Designing a three-helix binder against a carboxymuconolactone decarboxylase family protein: what each edit taught

The most distinctive residue in this site is a glutamate, an acidic side chain at the edge of a patch that is otherwise mostly greasy: prolines, phenylalanines, leucines and small alanines and glycines. A binder here has to cover the greasy surface and still offer the acid a partner. The target is a carboxymuconolactone decarboxylase family protein from Actinomycetota, and the sequence may be a single domain of it. Nobody has measured binding here; the structures and the effects of the edits were all computed with a prediction model.

Target sequence: MTDAPRLRKLAAADLEPGQLALYEAITGPLAQAPLPFQVVDAAGGLEGPFNGYLRQPILGTALLALGSAVGGGMSLSGRERELAILVVAAHQRGDFMRYAHEAIGLEVGLTEVELEALRGGRLDVFVDEHEQAVAQITQQLVTSGDLDDDAYRAAVDALGEATLFELLTLVGFYFTLALQMRVFRVGVPADS
Starting binder sequence: DDDDSDDFADRMLRQMIERLARHSDDGKLTDAQIAYLIAFYNFVKNSDDDDGLDAVRRFFYYLV

Modelled complex:
């Protein structure tokens, strides 16, 4: 095992009050609404980005609020959000991000063929023009960090300014999560 | 007078407020906690899902 996690999972009994508030805000609702992917392990430890959030609970709570706003169903469809997230995950080698968002992707109608293409960085399976634009813009954002004048104009023409703003914000948010999870060596849950 | 979906969102909000507040020294929520609660409540309240628990589940899809 060459990629051991760098953050010890914190036990609920060891949490300070601010950490425990964040922990319960995550785990409480999930007791009634289980996910198609694991975010709490059998010992009660947090998976994915959430164990890291406990190190800075004020920032962790703000990240939950930002994630909620990004996910709140603005202009991008569920398919378009997930394909963008999976483009980020492939570029950033975000193993947990891919694990969770492929499960979500299936629920929003991505197919196994589309998921396999995304793993390989292939975007030509997306035949809907709006989805193609989202995928291609996201790939350019992750590879170059910008859109040149022609690419920017094409992005505004395809998506409009409001949807482009939403996509930029979503990509930036998932870059943040991918960076945190990569540096802390957060992998796929052990029982997956 | 209340819609069943509004009753569910209200109950989930109350549970979430309790979870966040019980570990506060003065019972006050931080600005980040309030922002999270507003986002959670609005997502659940405005969801098209037939089952409110599905709305809670979908809310968490965007936190990971």
């Amino acid at each position: 095992m060459t990629d051991a996690p760098r953050l010890r999972k914190l036990a609920a009994a060891d949490l300070e009050p601010g950490q425990l508030a964040l922990y319960e805000a995550i785990t409480g609702p999930l007791a009634q609404a289980p996910l198609p992917f694991q975010v709490v392990d059998a010992a009660g430890g947090l998976e994915g980005p959430f164990n890291g959030y406990l190190r800075q609970p004020i920032l962790g709570t703000a990240l939950l609020a930002l994630g909620s706003a990004v996910g709140g169903g603005m202009s991008l469809s569920g398919r378009e959000r997930e394909l963008a997230i999976l483009v980020v995950a492939a570029h950033q080698r975000g193993d947990f991000m891919r694990y969770a968002h492929e499960a979500i992707g299936l629920e929003v109608g991505l197919t196994e063929v589309e998921l396999e293409a995304l793993r390989g960085g292939r975007l030509d399976v997306f035949v809907d023009e709006h989805e193609q634009a989202v995928a291609q813009i996201t790939q350019q954002l992750v590879t170059s960090g910008d859109l040149d004048d022609d690419a920017y104009r094409a992005a505004v023409d395809a998506l409009g300014e409001a949807t482009l703003f939403e996509l930029l914000t979503l990509v930036g948010f998932y870059f943040t999560l991918a960076l945190q999870m990569r540096v802390f060596r957060v992998g796929v849950p052990a029982d997956s | 007078d209340d819609d069943d979906s509004d009753d569910f969102a209200d109950r989930m909000l109350r549970q979430m407020i309790e979870r966040l507040a019980r570990h506060s020294d003065d019972g006050k929520l931080t600005d980040a906690q309030i922002a999270y609660l507003i986002a959670f409540y609005n997502f659940v309240k405005n969801s098209d899902d037939d089952d409110g628990l599905d709305a809670v589940r979908r809310f968490f899809y965007y936190l990971v």

The glutamate is target Glu107. In the starting model, binder Tyr61 hydrogen-bonds to it and binder Arg57 forms a salt bridge with it, both from helix 3. That helix also carries Phe60 and Tyr62, which lie over the target's Ile26 to Leu35 stretch and its Gly71 and Arg81. Helix 1 runs along target residues Pro17 to Pro29, where Arg22 and His23 meet a second acid, Glu24. Helix 2 covers Thr61 to Gly72. The chain ends at Val64, beside target Phe37 and Phe50. Each design below was compared with the running best, which at first is this starting binder.

1. The first design made one edit, valine 64 to isoleucine, at the last residue of the chain. It is expected to be a stronger binder, and it became the running best. Val64 had packed against target Phe37 and Phe50, and Ile64 kept both while adding Phe96. Its backbone still hydrogen-bonded to His101, though the bond to Tyr174 was gone. The likely reason is size: isoleucine has one more carbon to bury among the phenylalanines.

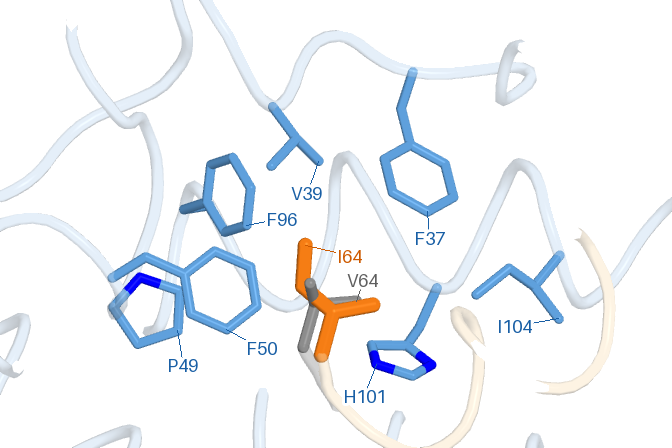
Valine 64 to isoleucine, with the old side chain in gray, the new one in orange and the target's residues, among them Phe37, Phe50, Phe96 and His101, in blue. Here and below, any dashes link polar atoms that lie close in one sampled model; some don't hold up in repeat predictions, and the text doesn't count them.

2. Next came three edits together: phenylalanine 60 to tyrosine, tyrosine 62 to leucine, and isoleucine 64 back to valine. Binding is predicted to stay about the same, so the running best was kept. On helix 3, Tyr60 gained a side-chain hydrogen bond to the backbone of target Ile26 but lost the packing Phe60 had on Val39 and Phe50. Leu62 touched Ser68 and Gly71 but no longer reached Gly72 or Arg81, and Val64 gave up Phe96. Gains and losses may have offset one another, but the bundle can't show which edit did what.

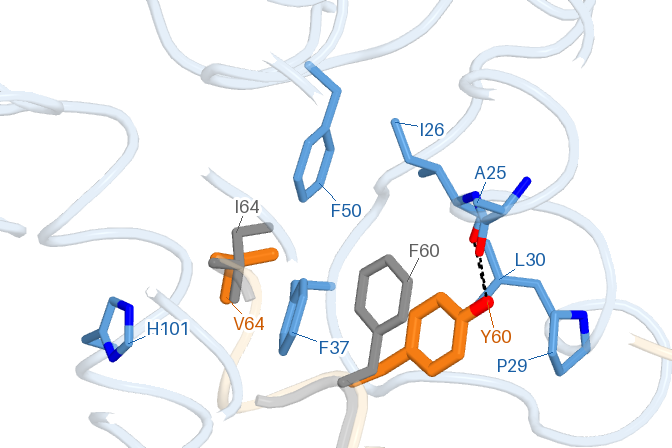
Isoleucine 64 to valine and phenylalanine 60 to tyrosine, near target Ile26, Leu30, Phe37, Phe50 and His101.

3. Phenylalanine 60 to tryptophan, tyrosine 61 to phenylalanine and isoleucine 64 to threonine were made together. This design is expected to be a much weaker binder, and it was dropped. Trp60 kept every contact of Phe60, adding Pro29 and a hydrogen bond to the backbone of Ile26. Phe61, which has no hydroxyl, lost the bond to Glu107 along with packing on Leu35 and Phe37. Thr64 gained a side-chain hydrogen bond to His101 but lost Phe96. The lost polar partner for Glu107 is a plausible contributor, though with three edits at once it can't be singled out.

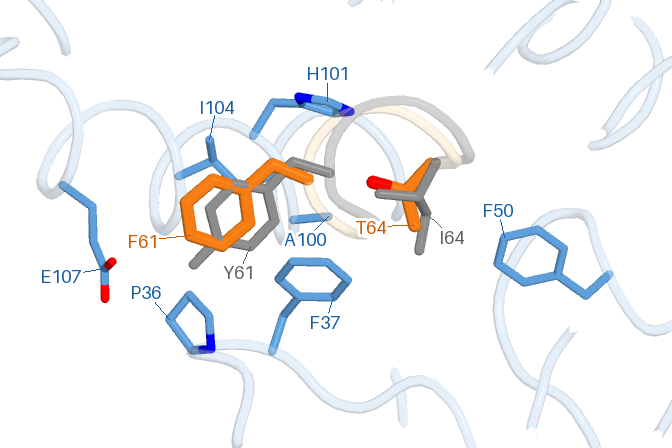
Isoleucine 64 to threonine and tyrosine 61 to phenylalanine, near target Pro36, Phe37, Phe50, His101, Ile104 and Glu107.

4. Tyrosine 61 to isoleucine, a single edit in the middle of helix 3, is predicted to weaken binding. The running best stayed in place. Tyr61 had packed on target Leu35, Pro36, Phe37, Ile104 and Glu107, and had hydrogen-bonded to Glu107 as well. Ile61 held on to only Leu35 and Ile104. Isoleucine is smaller and has no polar group, so it probably leaves the acid without that partner and the proline and phenylalanine less well covered.

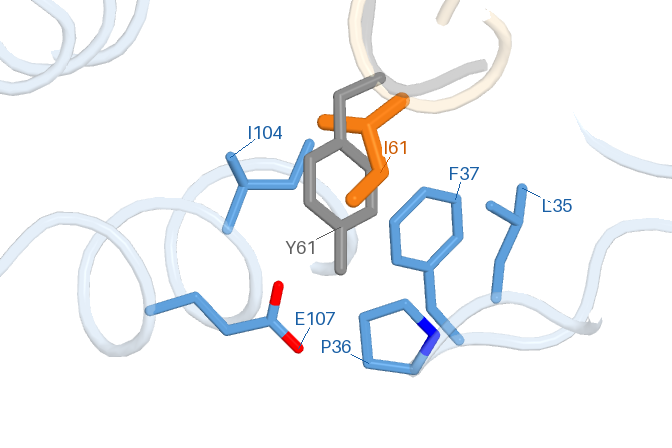
Tyrosine 61 to isoleucine, beside target Leu35, Pro36, Phe37, Ile104 and Glu107.

5. Leucine 53 to methionine, near the start of helix 3, is predicted to make no real difference, and the edit was not carried forward. Leu53 packed on the target's Gln32, and so did Met53. Both side chains are greasy and of similar size, which fits the flat result.

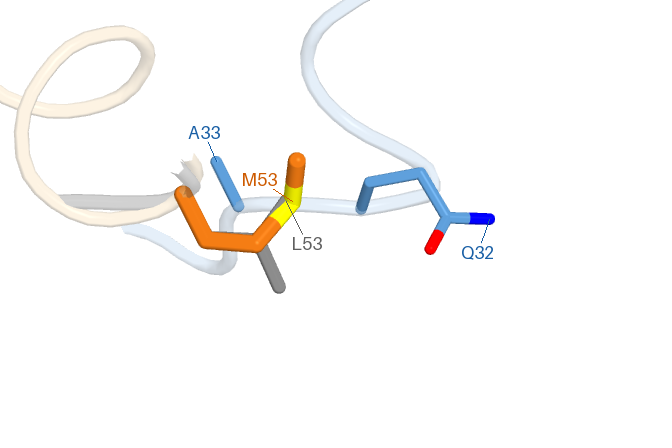
Leucine 53 to methionine, near target Gln32 and Ala33.

6. Three edits were combined here: histidine 23 to tryptophan on helix 1, alanine 39 to leucine on helix 2, and phenylalanine 60 to leucine on helix 3. The result is expected to be a weaker binder than the running best, which was retained. Trp23 reproduced the contacts of His23, with packing on Pro17, Leu20, Ala21 and Glu24 and a hydrogen bond to Glu24. Leu39 added packing on Ala65, Ser68 and Ala69, where Ala39 had made only slight contact with Ser68. Leu60 touched Pro29, Leu30 and Leu35 but lost Ile26, Val39 and Phe50. Losing the broad aromatic ring at 60 may have hurt, but the bundle doesn't isolate it.

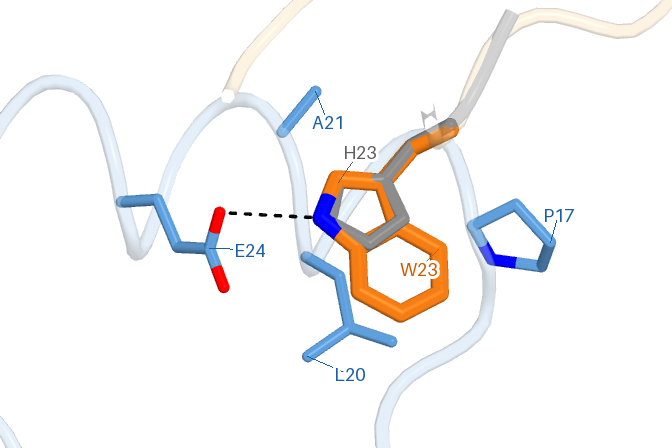
Histidine 23 to tryptophan, near target Pro17, Leu20, Ala21 and Glu24.

7. Arginine 19 to alanine, on helix 1, is predicted to weaken binding, so it was set aside. Arg19 had lain against target Gly28, close to the acidic Glu24. Ala19 was left with no more than a slight touch on Glu24. A few contacts appeared elsewhere, including Met12 on Pro29, but they evidently didn't compensate in the prediction. The edit removes a long, positively charged side chain from an acidic neighborhood, and that is the probable cause.

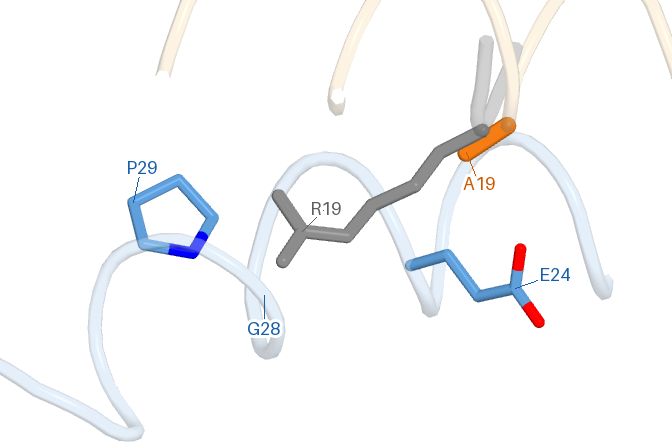
Arginine 19 to alanine, near target Glu24, Gly28 and Pro29.

8. With tyrosine 62 to alanine, a single edit late in helix 3, the design is expected to be a weaker binder. It did not replace the running best. Tyr62 had packed on target Gly71, Gly72 and Arg81, whereas Ala62 kept only Gly71. Its backbone gained a hydrogen bond to Tyr174, and the binder's Phe43 moved onto Gly71 and Gly72. Those gains don't seem to make up for the lost bulk, most obviously at Arg81.

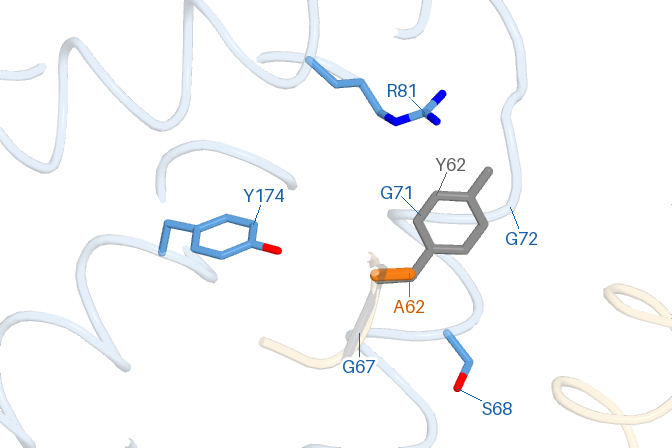
Tyrosine 62 to alanine, near target Ser68, Gly71, Gly72, Arg81 and Tyr174.

9. Position 61 was edited again, this time tyrosine 61 to histidine alone. Binding is predicted to weaken, and Tyr61 stayed. His61 still hydrogen-bonded to Glu107, but of the old packing only Ile104 remained; Leu35, Pro36 and Phe37 were uncovered. A polar contact with the acid therefore appears not to be enough by itself. Histidine's smaller ring probably covers too little of the greasy surface around it.

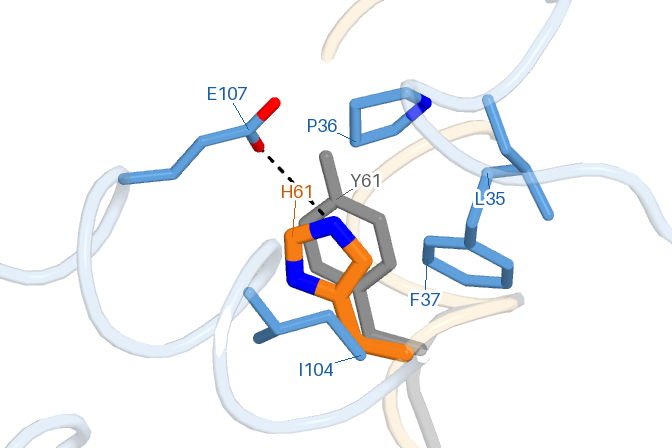
Tyrosine 61 to histidine, beside target Leu35, Pro36, Phe37, Ile104 and Glu107.

10. Arginine 19 to valine is also predicted to weaken binding, and the running best was unchanged. Val19 packed on target Glu24 but no longer on Gly28. Elsewhere, His23 lost its packing on Glu24 and Leu20 lost Ala25, while Arg57 and Leu63 picked up new contacts. As with alanine at this position, the positive charge near Glu24 was gone, and that remains the simplest explanation.

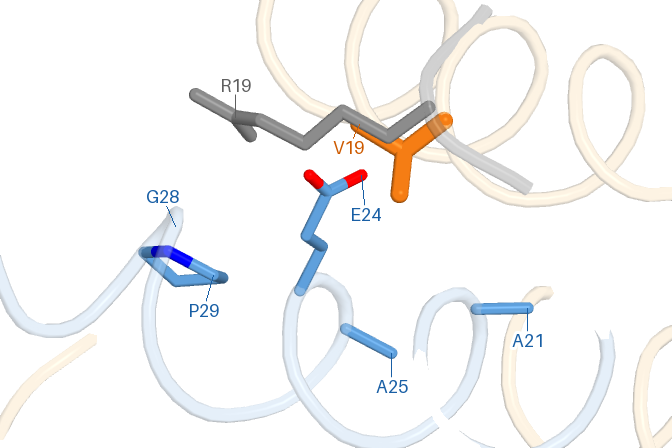
Arginine 19 to valine, near target Ala21, Glu24, Ala25, Gly28 and Pro29.

11. Alanine 39 to serine, phenylalanine 59 to tyrosine and tyrosine 61 to histidine went in together, and the design is expected to be a much weaker binder. None of the three was kept. Ser39 gained a hydrogen bond to target Ser68, and Tyr59 packed on Ser68 just as Phe59 had. His61 touched Phe37 and Ile104 and, in this model, made no hydrogen bond to Glu107. Histidine at 61 was already predicted to be unfavorable alone, so it may account for part of the drop; the share of the other two is unknown.

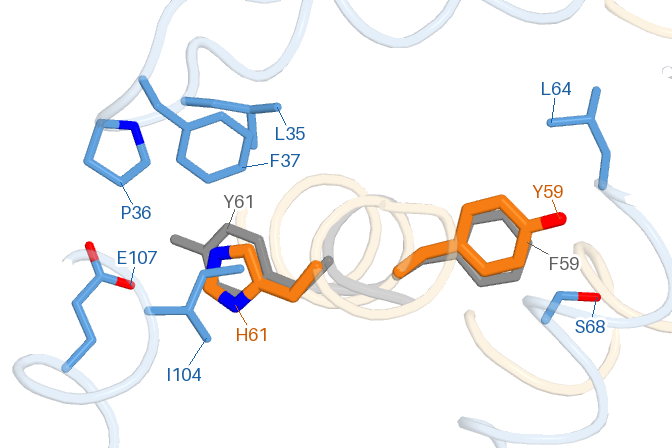
Tyrosine 61 to histidine and phenylalanine 59 to tyrosine, near target Leu35, Pro36, Phe37, Ser68, Ile104 and Glu107.

12. This design combined arginine 22 to glutamate, alanine 35 to glutamate and leucine 63 to methionine. It is predicted to weaken binding greatly, and the running best stood. Arg22 had formed a salt bridge with target Glu24, while Glu22 had no lasting contact. Glu35 had none either, where Ala35 had only grazed Ala65. Met63 actually broadened its packing, adding Phe50 and Gly67 to Leu64 and Ser68. Placing a negative charge near Glu24 is a likely liability, but the three effects can't be separated.

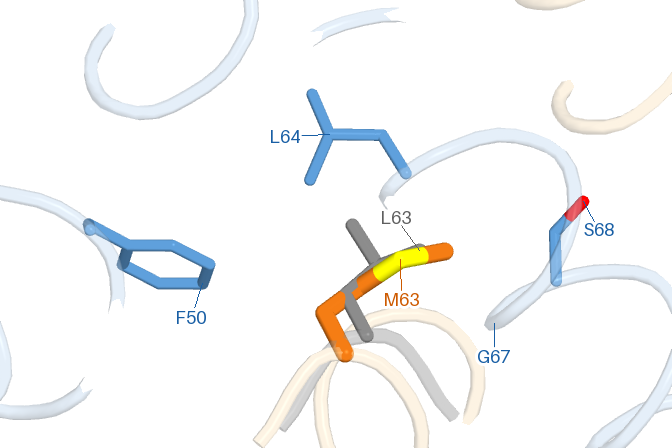
Leucine 63 to methionine, near target Phe50, Leu64, Gly67 and Ser68.

13. Tyrosine 36 to isoleucine, a single edit on helix 2, is expected to give a much weaker binder, and it was rejected. Tyr36 had packed on target Ala25, Leu64 and Ala65, and its side chain had hydrogen-bonded to the backbone of Ala25. For Ile36 the model gave no placement firm enough to trust, so there are no new contacts to compare and the cause stays open.

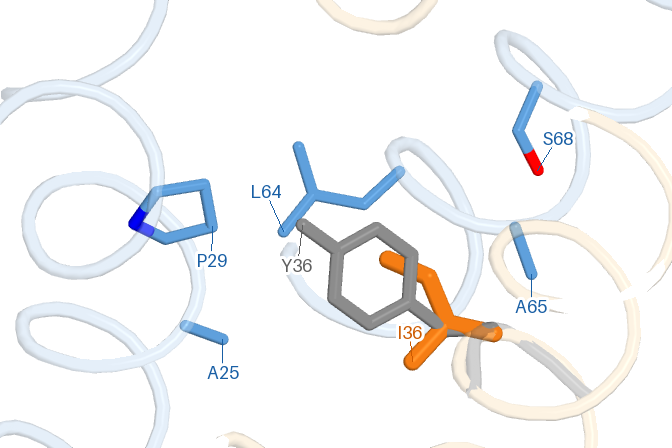
Tyrosine 36 to isoleucine, near target Ala25, Pro29, Leu64, Ala65 and Ser68.

14. Methionine 16 to glutamine, on helix 1, is predicted to leave binding about where it was, and methionine was retained. Gln16 still packed on target Ala25 and Pro29, and its side chain gained a hydrogen bond to the backbone of Ala25. Across the interface, however, the salt bridge from Arg57 to Glu107 was missing from this model. One polar contact gained and another lost would fit a flat result.

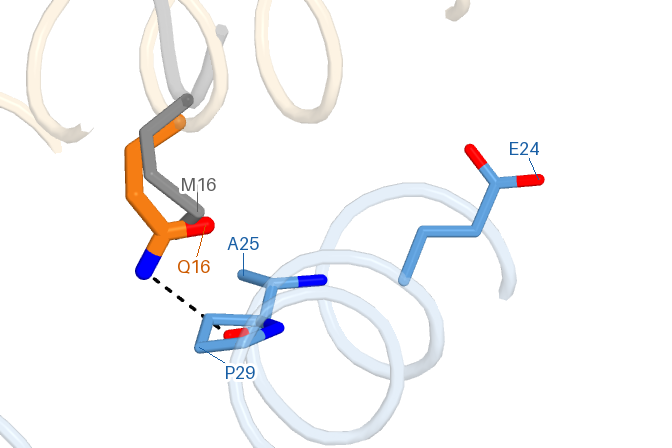
Methionine 16 to glutamine, near target Glu24, Ala25 and Pro29.

15. Leucine 20 to phenylalanine, tyrosine 36 to phenylalanine and tyrosine 62 to glycine were tried as a set. A much weaker binder is expected, and the set was discarded. Phe20 packed on the same target residues as Leu20, Ala21 and Ala25. Phe36 kept Leu64 and Ala65 but lost Ala25, including the hydrogen bond to its backbone. Gly62 has no side chain to pack on Gly71, Gly72 or Arg81, and only its backbone bonded to Tyr174. The missing bulk at 62 is a reasonable suspect, though not an isolated one.

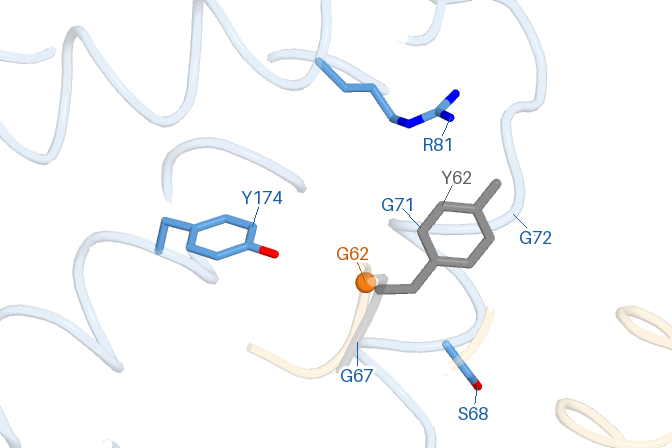
Tyrosine 62 to glycine, near target Ser68, Gly71, Gly72, Arg81 and Tyr174.

16. Methionine 12 to glutamine, arginine 57 to lysine and leucine 63 to valine were made together, and the design is expected to be a stronger binder. All three edits were carried forward in the new running best. On helix 1, Met12 had made only marginal contact with target Pro29 and Gln32, while Gln12 hydrogen-bonded to Gln32. Lys57 kept both the packing on Leu35 and the salt bridge to Glu107. Val63 kept Leu64 and Ser68 and added Gly67. Matching a polar side chain to Gln32 may have helped, but credit belongs to the set.

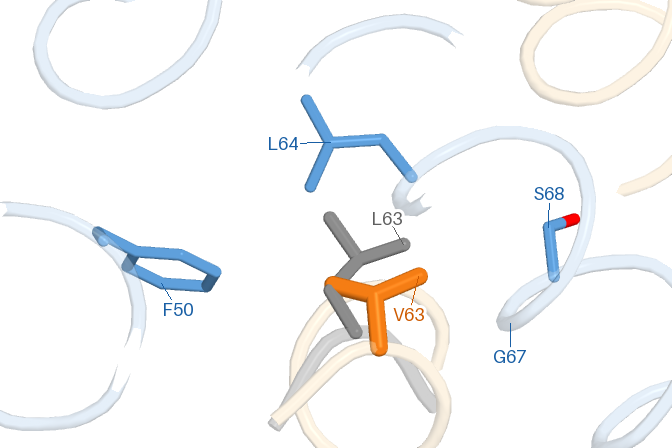
Leucine 63 to valine, near target Phe50, Leu64, Gly67 and Ser68.

17. Arginine 22 to leucine, tested alone on the new background, is predicted to weaken binding, so Arg22 remained. Its salt bridge with target Glu24 disappeared, and Leu22 merely brushed the same residue. A greasy side chain can't pair with an acid, which is probably what cost it.

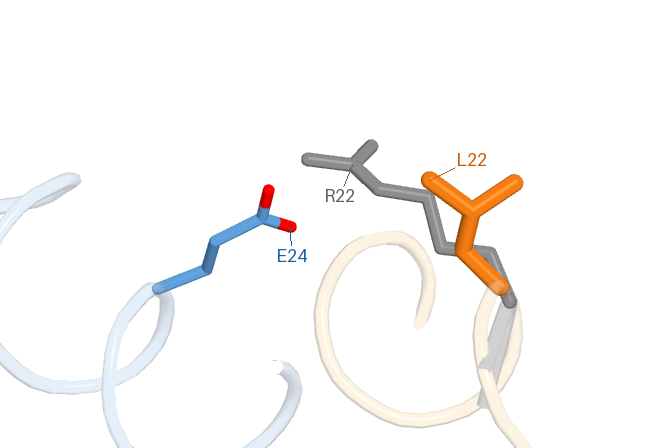
Arginine 22 to leucine, near target Glu24.

18. Tyrosine 36 to leucine is predicted to strengthen binding, and it was carried forward. Leu36 packed on target Thr61, Leu64 and Ala65, exactly as Tyr36 did in the running best of that point. Elsewhere Leu53 gained Ala33 and Met16 lost Pro29. These contacts don't explain the improvement. Greasiness alone can't either, since isoleucine at this position, on the earlier background, was predicted to be much worse.

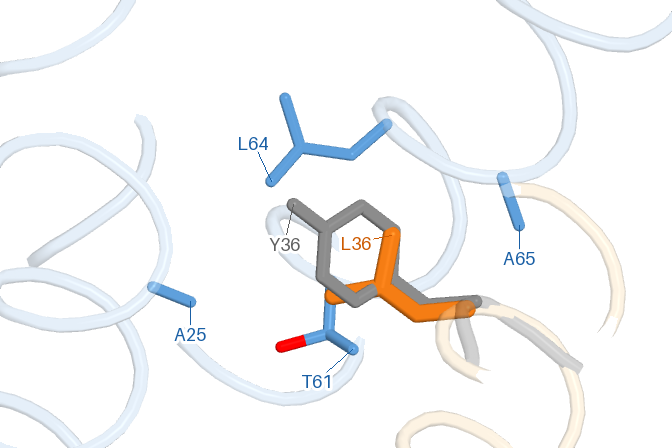
Tyrosine 36 to leucine, near target Ala25, Thr61, Leu64 and Ala65.

That last design is the overall best, and it is expected to be a much stronger binder than the starting one. It differs by glutamine at 12, leucine at 36, lysine at 57, valine at 63 and isoleucine at 64.

Final binder sequence: DDDDSDDFADRQLRQMIERLARHSDDGKLTDAQIALLIAFYNFVKNSDDDDGLDAVKRFFYYVI

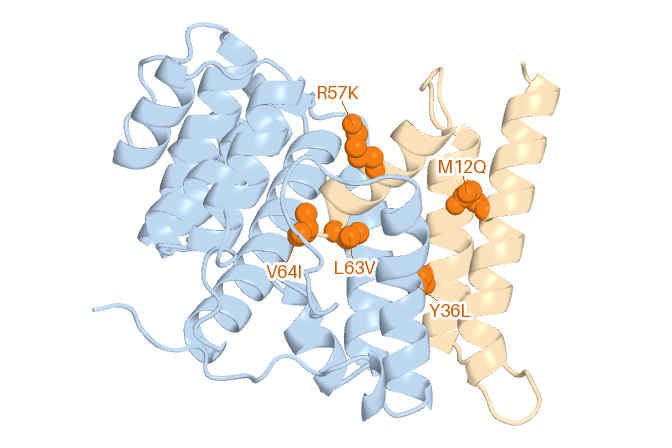
The whole final complex, with the target in pale blue, the binder in pale orange and the side chains that differ from the start as orange spheres.

What this target wants from a binder, as far as the predictions go, is greasy cover with charge at a few exact points. The clearest position is 61, facing target Glu107. The predictions favor tyrosine, which combines a hydrogen bond to the acid with packing on Leu35, Pro36 and Phe37. Isoleucine and histidine were each predicted to be worse alone, and phenylalanine appeared only in a poor bundle. At 57, a positive charge suits the same glutamate; lysine kept the salt bridge in a bundle predicted to be better.

Around target Glu24, the predictions favor arginine at both 19 and 22. Alanine and valine at 19 and leucine at 22 were each expected to weaken binding, and glutamate at 22 came within a much weaker set. Avoid removing positive charge here, and be warier still of adding negative charge.

At 62, facing Gly71 and Arg81, keep a side chain of some size. Alanine was predicted to be worse alone and glycine sat in a poor set, while leucine was part of a neutral one, so tyrosine may not be the only choice. At 64, among Phe37, Phe50 and Phe96, isoleucine was favored over valine in the direct comparison, although a bundle that restored valine came out level. At 60, phenylalanine was never bettered, but its replacements were tested only in company.

Position 36 favors leucine and warns against isoleucine, for reasons the contacts leave open. Positions 16 and 53 look tolerant: glutamine and methionine, respectively, changed little. Glutamine at 12 and valine at 63 belong to a favorable set, and their separate worth is still untested.